# Fitting a nanobody to a helix-turn-helix protein

The target is a helix-turn-helix domain-containing protein, and the sequence used here may be just one domain of it. The site of interest combines helical surface with neighbouring strands and loops.

Target sequence: MNRSDARMIAEELHKFIRNDVRKAVTEMATVETEEYLNAKQAAVFLGWKLQTLYNRIHDIPHTKNGKSLIFTKSALRKFMERK

Starting nanobody: QVQLQESGGGLVQPGGSLRLSCTASESDYDMQTMGWYRQISGKERELVARIGFEDGVTDYSDSVKGRFTITRDNTKNTVYLQMNSLKRGDTAVYYCNAIVDKDYDAQFIWGQGTQVTVSS

Predicted starting complex, target first:
């Protein structure tokens, strides 16, 4: 892993943690539990073919667990509402 | 584990052309997309071009449309980026990128980067 890859991973983790804290504060009055999805589940949630999700990954909110791409329902819901 | 090997890059005059290539190592993971991002000094890494391996669908950033062309070699895990009509603003480190997948464990893989410098 080079320094650029390590920085990229660290930046993605930081965004993930910060988003979780902000969401918890905003949603304290709700009974909604954050749900993490893999790529297949995210595609199903969006109503897309899996290849479409991969083709558009740069437009879709995502984060990483190690090298693996993960998604959250709340981020995907916001994405769908703003489009 | 998939590794990306980039080649190409270098110094070119404005209006010139360069061709980058990137080859993915063999693995149990299926290649889903390959493409290029770039990092202009002092800025975040941005998409340049990407191509889907199943459907051949391409996507380009607005700043390169009409000037850059991404192609793939259907018999290899290799993509090429033809960069024409290069401008000083295209100076950046260009990173090959791939999405690979096995059993819906999708991974975002990066190359080491290659410098492209457009200068007279």

Every structure here is computed, and every binding outcome is deduced from those models, with nothing measured. Residues are numbered sequentially along each chain, not by an antibody scheme. Each mutant is made from, and compared with, the best design so far, called the parent. All mutations lie in the nanobody's binding loops: CDR1, CDR2 and CDR3.

## Around the three binding loops

What does Thr33Ser, which removes a methyl group in CDR1, do?

Result: Predicted binding is unchanged, and the parent stays. The starting nanobody cannot be placed reliably on the target, so there are no old contacts to compare. In the mutant, Ser33 only grazes target Tyr54.

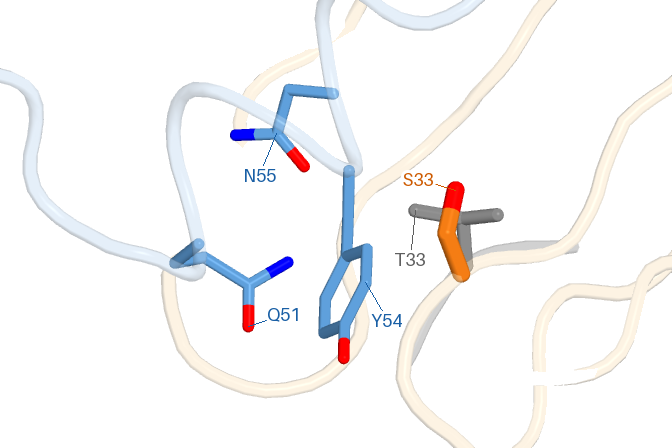
Thr33Ser beside target Gln51, Tyr54 and Asn55, with the old side chain in gray, the new one in orange and target residues in blue. Dashes in these pictures mark polar contacts in a single prediction; the text goes by what most predictions agree on, which may be fewer bonds.

How does Asp105Glu in CDR3 fare?

Result: It is predicted to be harmless, but is not kept. The side chain gains a carbon and retains its charge, and the nanobody's placement remains uncertain.

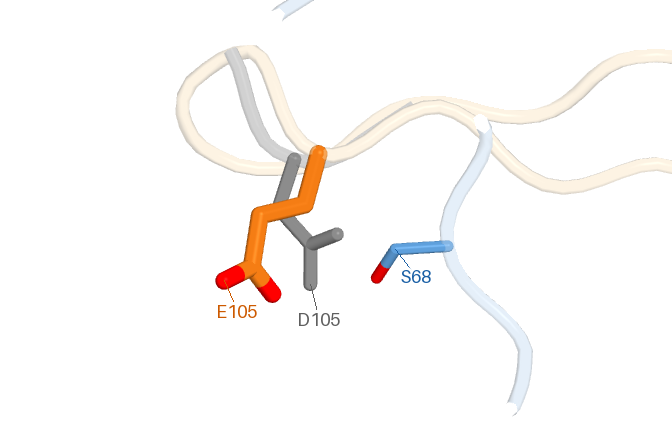
Asp105Glu with target Ser68.

What if Asp55Asn removes a negative charge from CDR2?

Result: This mutant is a poorer predicted binder and is dropped. Neither it nor the parent docks convincingly, so contacts cannot explain the loss.

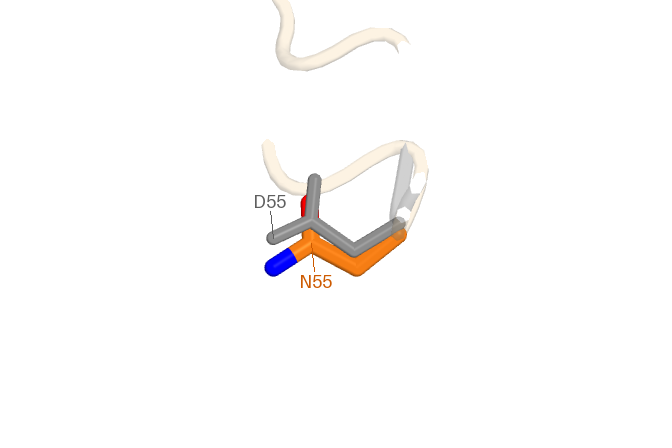
Asp55Asn, with the parent overlaid on the mutant's pose and no target residue near enough to draw.

Does Tyr104Phe, deleting a hydroxyl in CDR3, matter?

Result: Predicted binding is about the same, so tyrosine stays. The new ring rests against target Lys40 and Leu50, but brings no evident advantage.

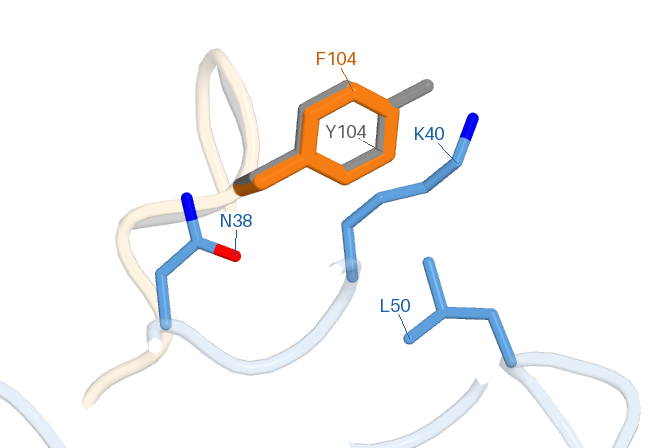
Tyr104Phe with target Asn38, Lys40 and Leu50.

What about Arg50Trp + Tyr104Gln + Gln107Asp, spanning CDR2 and CDR3?

Result: The combination is predicted to be harmful and is discarded. It changes both bulk and charge, and with no dependable pose the cause is unclear.

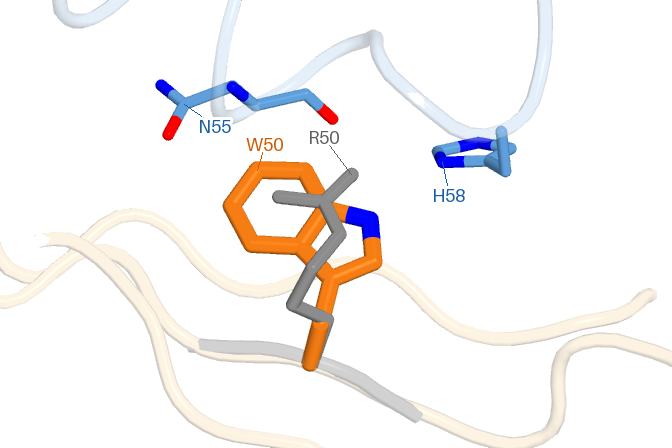
Arg50Trp with target Asn55 and His58, the parent overlaid on the mutant's pose.

How does Ile99Met in CDR3 compare?

Result: The swap is predicted to be neutral and is not adopted. A flexible hydrophobic side chain replaces a branched one, leaving the binding mode unresolved.

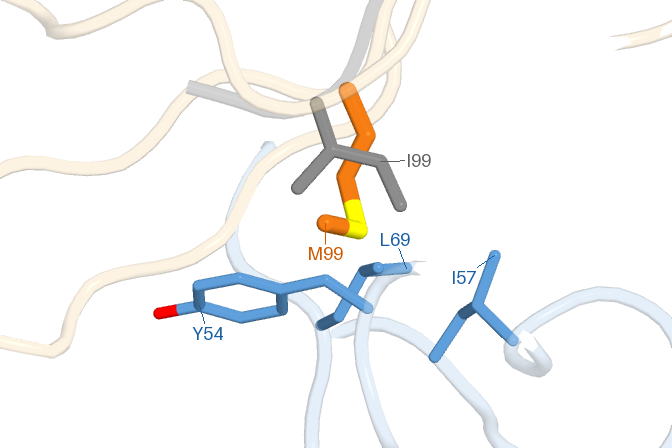
Ile99Met with target Tyr54, Ile57 and Leu69.

## CDR2 position 54, alone and with CDR3

What happens when Glu54Leu trades an acid for a hydrocarbon?

Result: Predicted binding is unchanged, and the parent stands. Neither version yields trustworthy contacts.

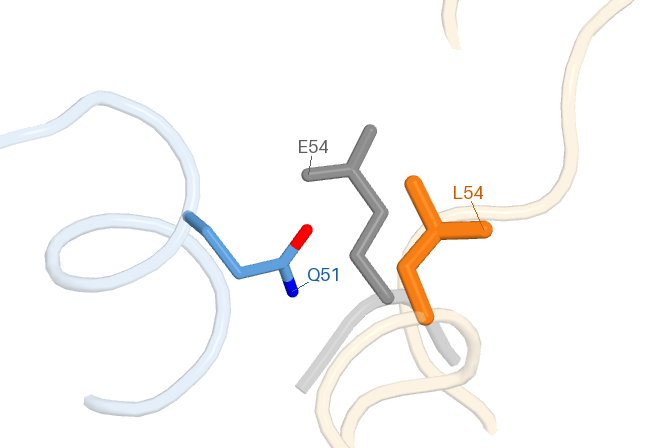
Glu54Leu with target Gln51.

And Glu54Gln, which removes the charge but preserves the shape?

Result: This too is predicted to be harmless and is left behind. Neutralizing this position is apparently not enough to define a pose.

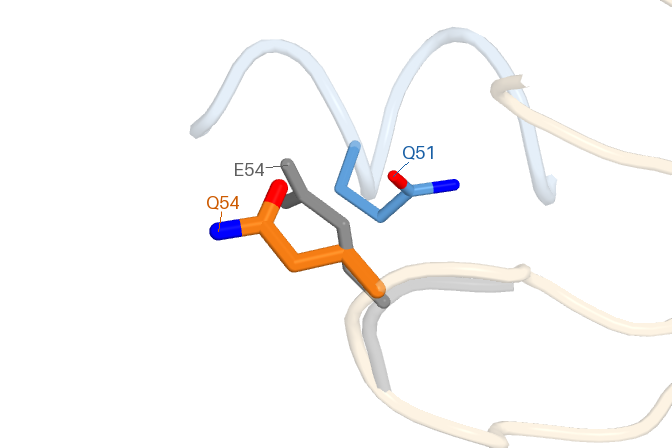
Glu54Gln with target Gln51.

What comes of Glu54Ser + Ala106Ser + Gln107Tyr?

Result: The mutant is neither a better nor a poorer predicted binder, so none of its mutations carries forward. With three new hydroxyl groups, the docking is still uncertain.

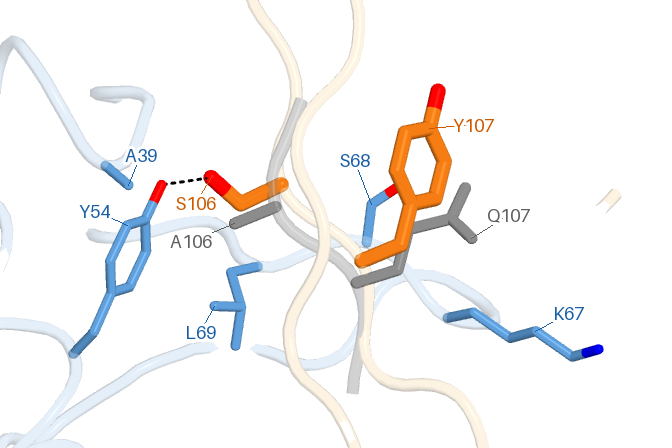
Ala106Ser and Gln107Tyr with target Ala39, Tyr54, Lys67, Ser68 and Leu69.

## CDR3 positions 108 and 104

What does Phe108Met do?

Result: Predicted binding is greatly improved, and this mutant becomes the parent. Where the phenylalanine version had no reliable placement, Met108 nestles against target Ile57 and Leu69. A flexible, unbranched side chain may fit this hydrophobic patch between helix and strand more easily than a rigid ring.

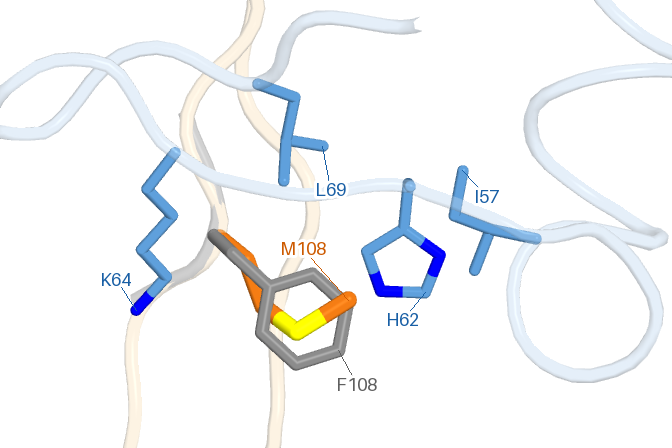
Phe108Met with target Ile57, His62, Lys64 and Leu69.

With Met108 in place, how does Tyr104Asp fare?

Result: It is predicted to stabilize the complex and joins the parent. Tyr104 lay against target Lys40 and Leu50, whereas Asp104 only brushes target Asn38 and Lys40. Elsewhere, binder Ile99 gains contact with target Leu69, and Met108 forms a backbone-to-backbone hydrogen bond with target Lys67. Binder Arg50 loses its hydrogen bond to the backbone of target Asn55.

The smaller residue may let CDR3 settle along the target strand. A negative charge near target Lys40 could also contribute, although no salt bridge appears. Smaller size is no guarantee, since the earlier triple containing Tyr104Gln fared worse than its parent.

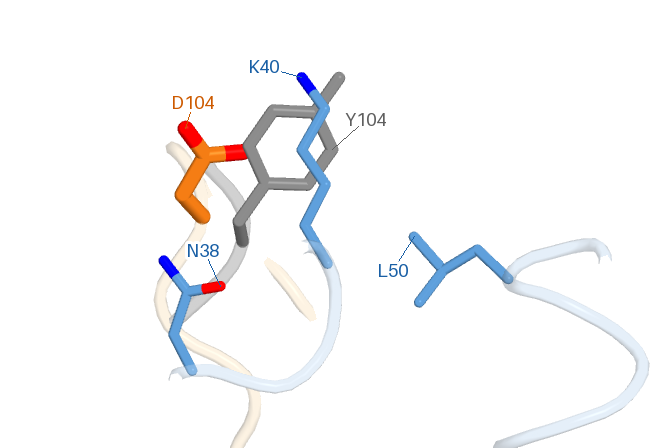
Tyr104Asp with target Asn38, Lys40 and Leu50.

## CDR2 and the target's helical face

What is the effect of Gln32His + Arg50Leu + Asp55Met?

Result: Predicted binding is reduced, and the parent is retained. In CDR1, His32 preserves the backbone hydrogen bond to target Gln51 and the packing against target Tyr54. Leu50 still meets target Asn55 but lacks arginine's reach to Ile57, while Met55 gives up aspartate's hydrogen bond to target Asn55.

Binder Asp101 also loses its hydrogen bond to target Tyr54. New packing by binder Glu54, Asp104 and Ile109, against target Gln51, Lys40 and Lys67 respectively, apparently does not compensate. The losses may add up, but no single mutation can be blamed.

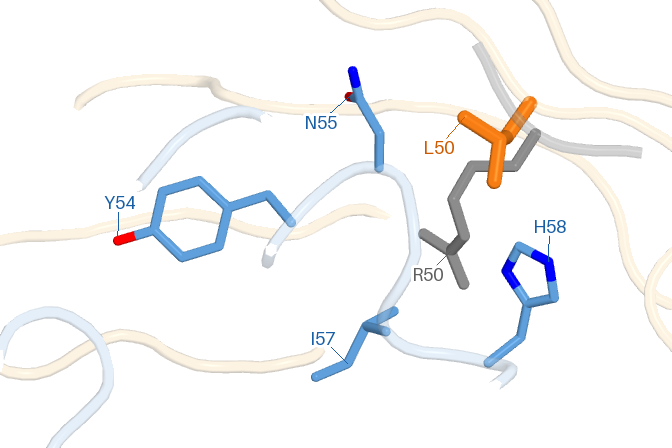
Arg50Leu with target Tyr54, Asn55, Ile57 and His58.

Where does Arg50Gly + Gly52Ala + Asp59Asn lead?

Result: The set is predicted to be harmless, though it is not kept. Gly50 loses arginine's contacts with target Asn55 and Ile57, and position 52 skims target Gln51 and Asn55 as before. Binder Asp59 had packed against and hydrogen-bonded to target His58, while Asn59 only grazes that residue and Asn55. The bond from binder Asp55 to target Asn55 also disappears.

One possible offset is electrostatic. The binder's Asp59 sits near the target's own Asp59, and a neutral amide would relieve that repulsion.

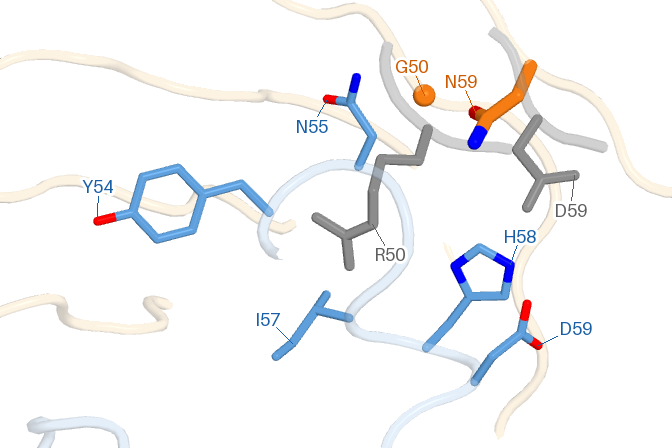
Asp59Asn and Arg50Gly with target Tyr54, Asn55, Ile57, His58 and Asp59.

What if Arg50His + Asp59Trp + Asp105Tyr introduces three rings?

Result: This is a far poorer predicted binder, and it is rejected. His50 contacts target Asn55 and hydrogen-bonds to its backbone, but no longer reaches Ile57. Trp59 lies against target His58 without aspartate's hydrogen bond.

In CDR3, Tyr105 scarcely meets target Ser68, to which Asp105 was hydrogen-bonded. Binder Ala106 gains packing with target Leu69, but Met108 loses its backbone bond to target Lys67. Bulky groups may be disturbing the pairing along the strand, though their separate effects are unknown.

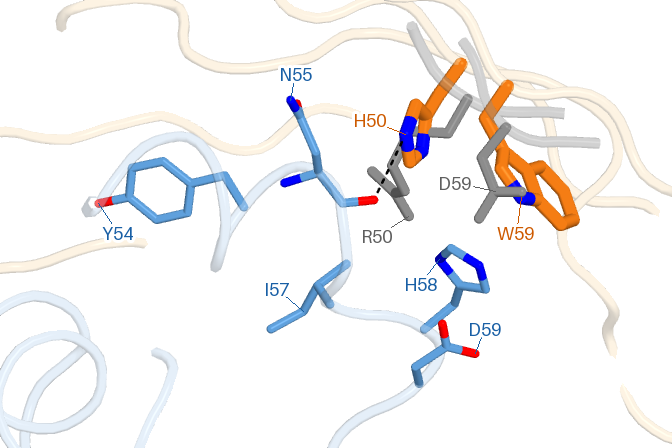
Arg50His and Asp59Trp with target Tyr54, Asn55, Ile57, His58 and Asp59.

## CDR3 along the target strand

How does Gln107Tyr behave on its own?

Result: It is predicted to destabilize the complex, so glutamine stays. Gln107 leans on target Lys67. Tyrosine covers both Lys67 and Ser68, and the hydrogen bond from binder Asp105 to target Ser68 is lost. The ring may crowd out that polar contact. The same mutation was tolerated in an earlier triple, perhaps because that design had no settled interface to disturb.

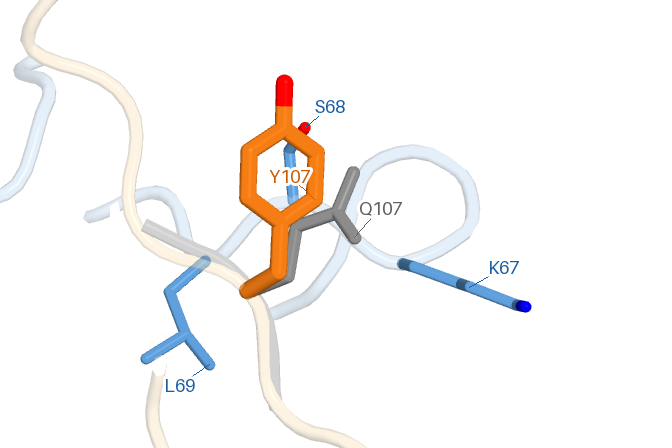
Gln107Tyr with target Lys67, Ser68 and Leu69.

## CDR1 and CDR2 near target Gln51

What follows from Asp30Ser + Gln32Lys + Glu54Ser?

Result: Together they are predicted to be helpful, and all three are kept. Position 30 has no consistent target contact before or after. Lys32 maintains the backbone hydrogen bond to target Gln51 and the packing against target Tyr54. Ser54 adds a hydrogen bond to target Gln51 where Glu54 had no lasting partner, while binder Asp101 loses its bond to target Tyr54.

The new serine bond is a plausible contributor, but the mutations also make the binder more positive, and no mutant separates these effects. Glu54Ser brought no gain in its earlier combination, before the pose was defined.

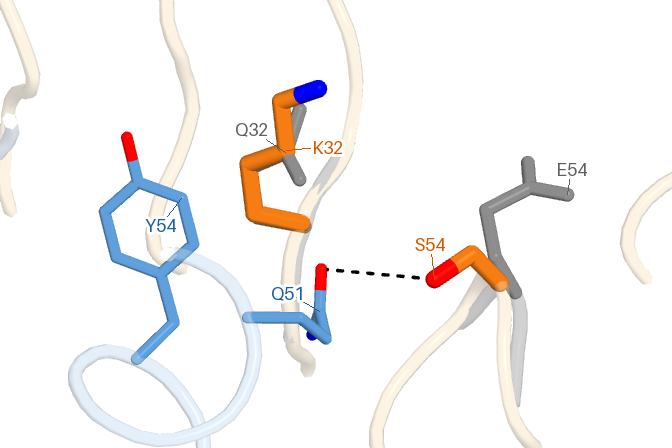
Gln32Lys and Glu54Ser with target Gln51 and Tyr54.

## The whole interface

The best design carries Asp30Ser + Gln32Lys + Glu54Ser + Tyr104Asp + Phe108Met. It is a far better predicted binder than the starting nanobody, and its interface is modelled with confidence.

Final sequence: QVQLQESGGGLVQPGGSLRLSCTASESDYSMKTMGWYRQISGKERELVARIGFSDGVTDYSDSVKGRFTITRDNTKNTVYLQMNSLKRGDTAVYYCNAIVDKDDDAQMIWGQGTQVTVSS

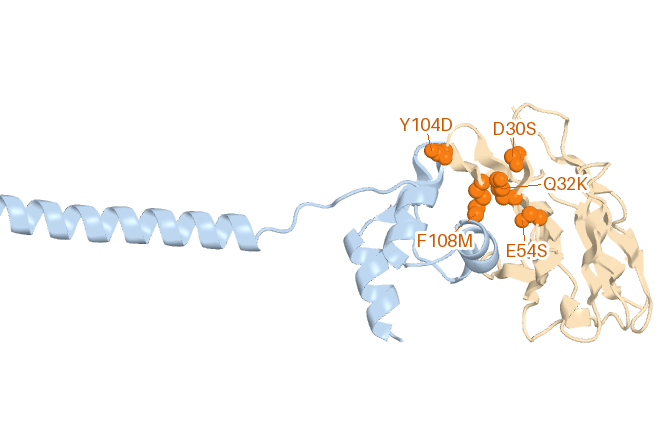
The whole final complex, with the target in pale blue, the binder in pale orange and side chains that differ from the start as orange spheres.

## What this target wants from a binder

The predictions favor a hydrophobic centre supplied by CDR3. Binder Met108 covers target Ile57, Lys64 and Leu69, and its advantage over phenylalanine is the clearest single lesson. Binder Ile99 meets target Tyr54, Ile57 and Leu69, while binder Lys32, Thr33 and Ala106 also gather around that tyrosine.

They also favor close pairing along the target strand. The backbones of binder Ala106 and Met108 bond to those of target Leu69 and Lys67, and binder Asp105 bonds to target Ser68. Nearby, aspartate at binder position 104 and glutamine at 107 are each preferred to tyrosine.

On the helical face, the favored design uses short polar side chains: binder Ser54, Asp55 and Asp59 hydrogen-bond to target Gln51, Asn55 and His58, respectively. Binder Arg50 and framework Leu47 add packing against target Asn55 and His58. This side seems to have some give, since one mutant sheds several of these contacts at no predicted cost.

The models argue against aromatic rings at binder positions 104, 107 and 108, and against combinations that replace the hydrogen-bonding aspartates at 55, 59 or 105 with larger, more hydrophobic residues.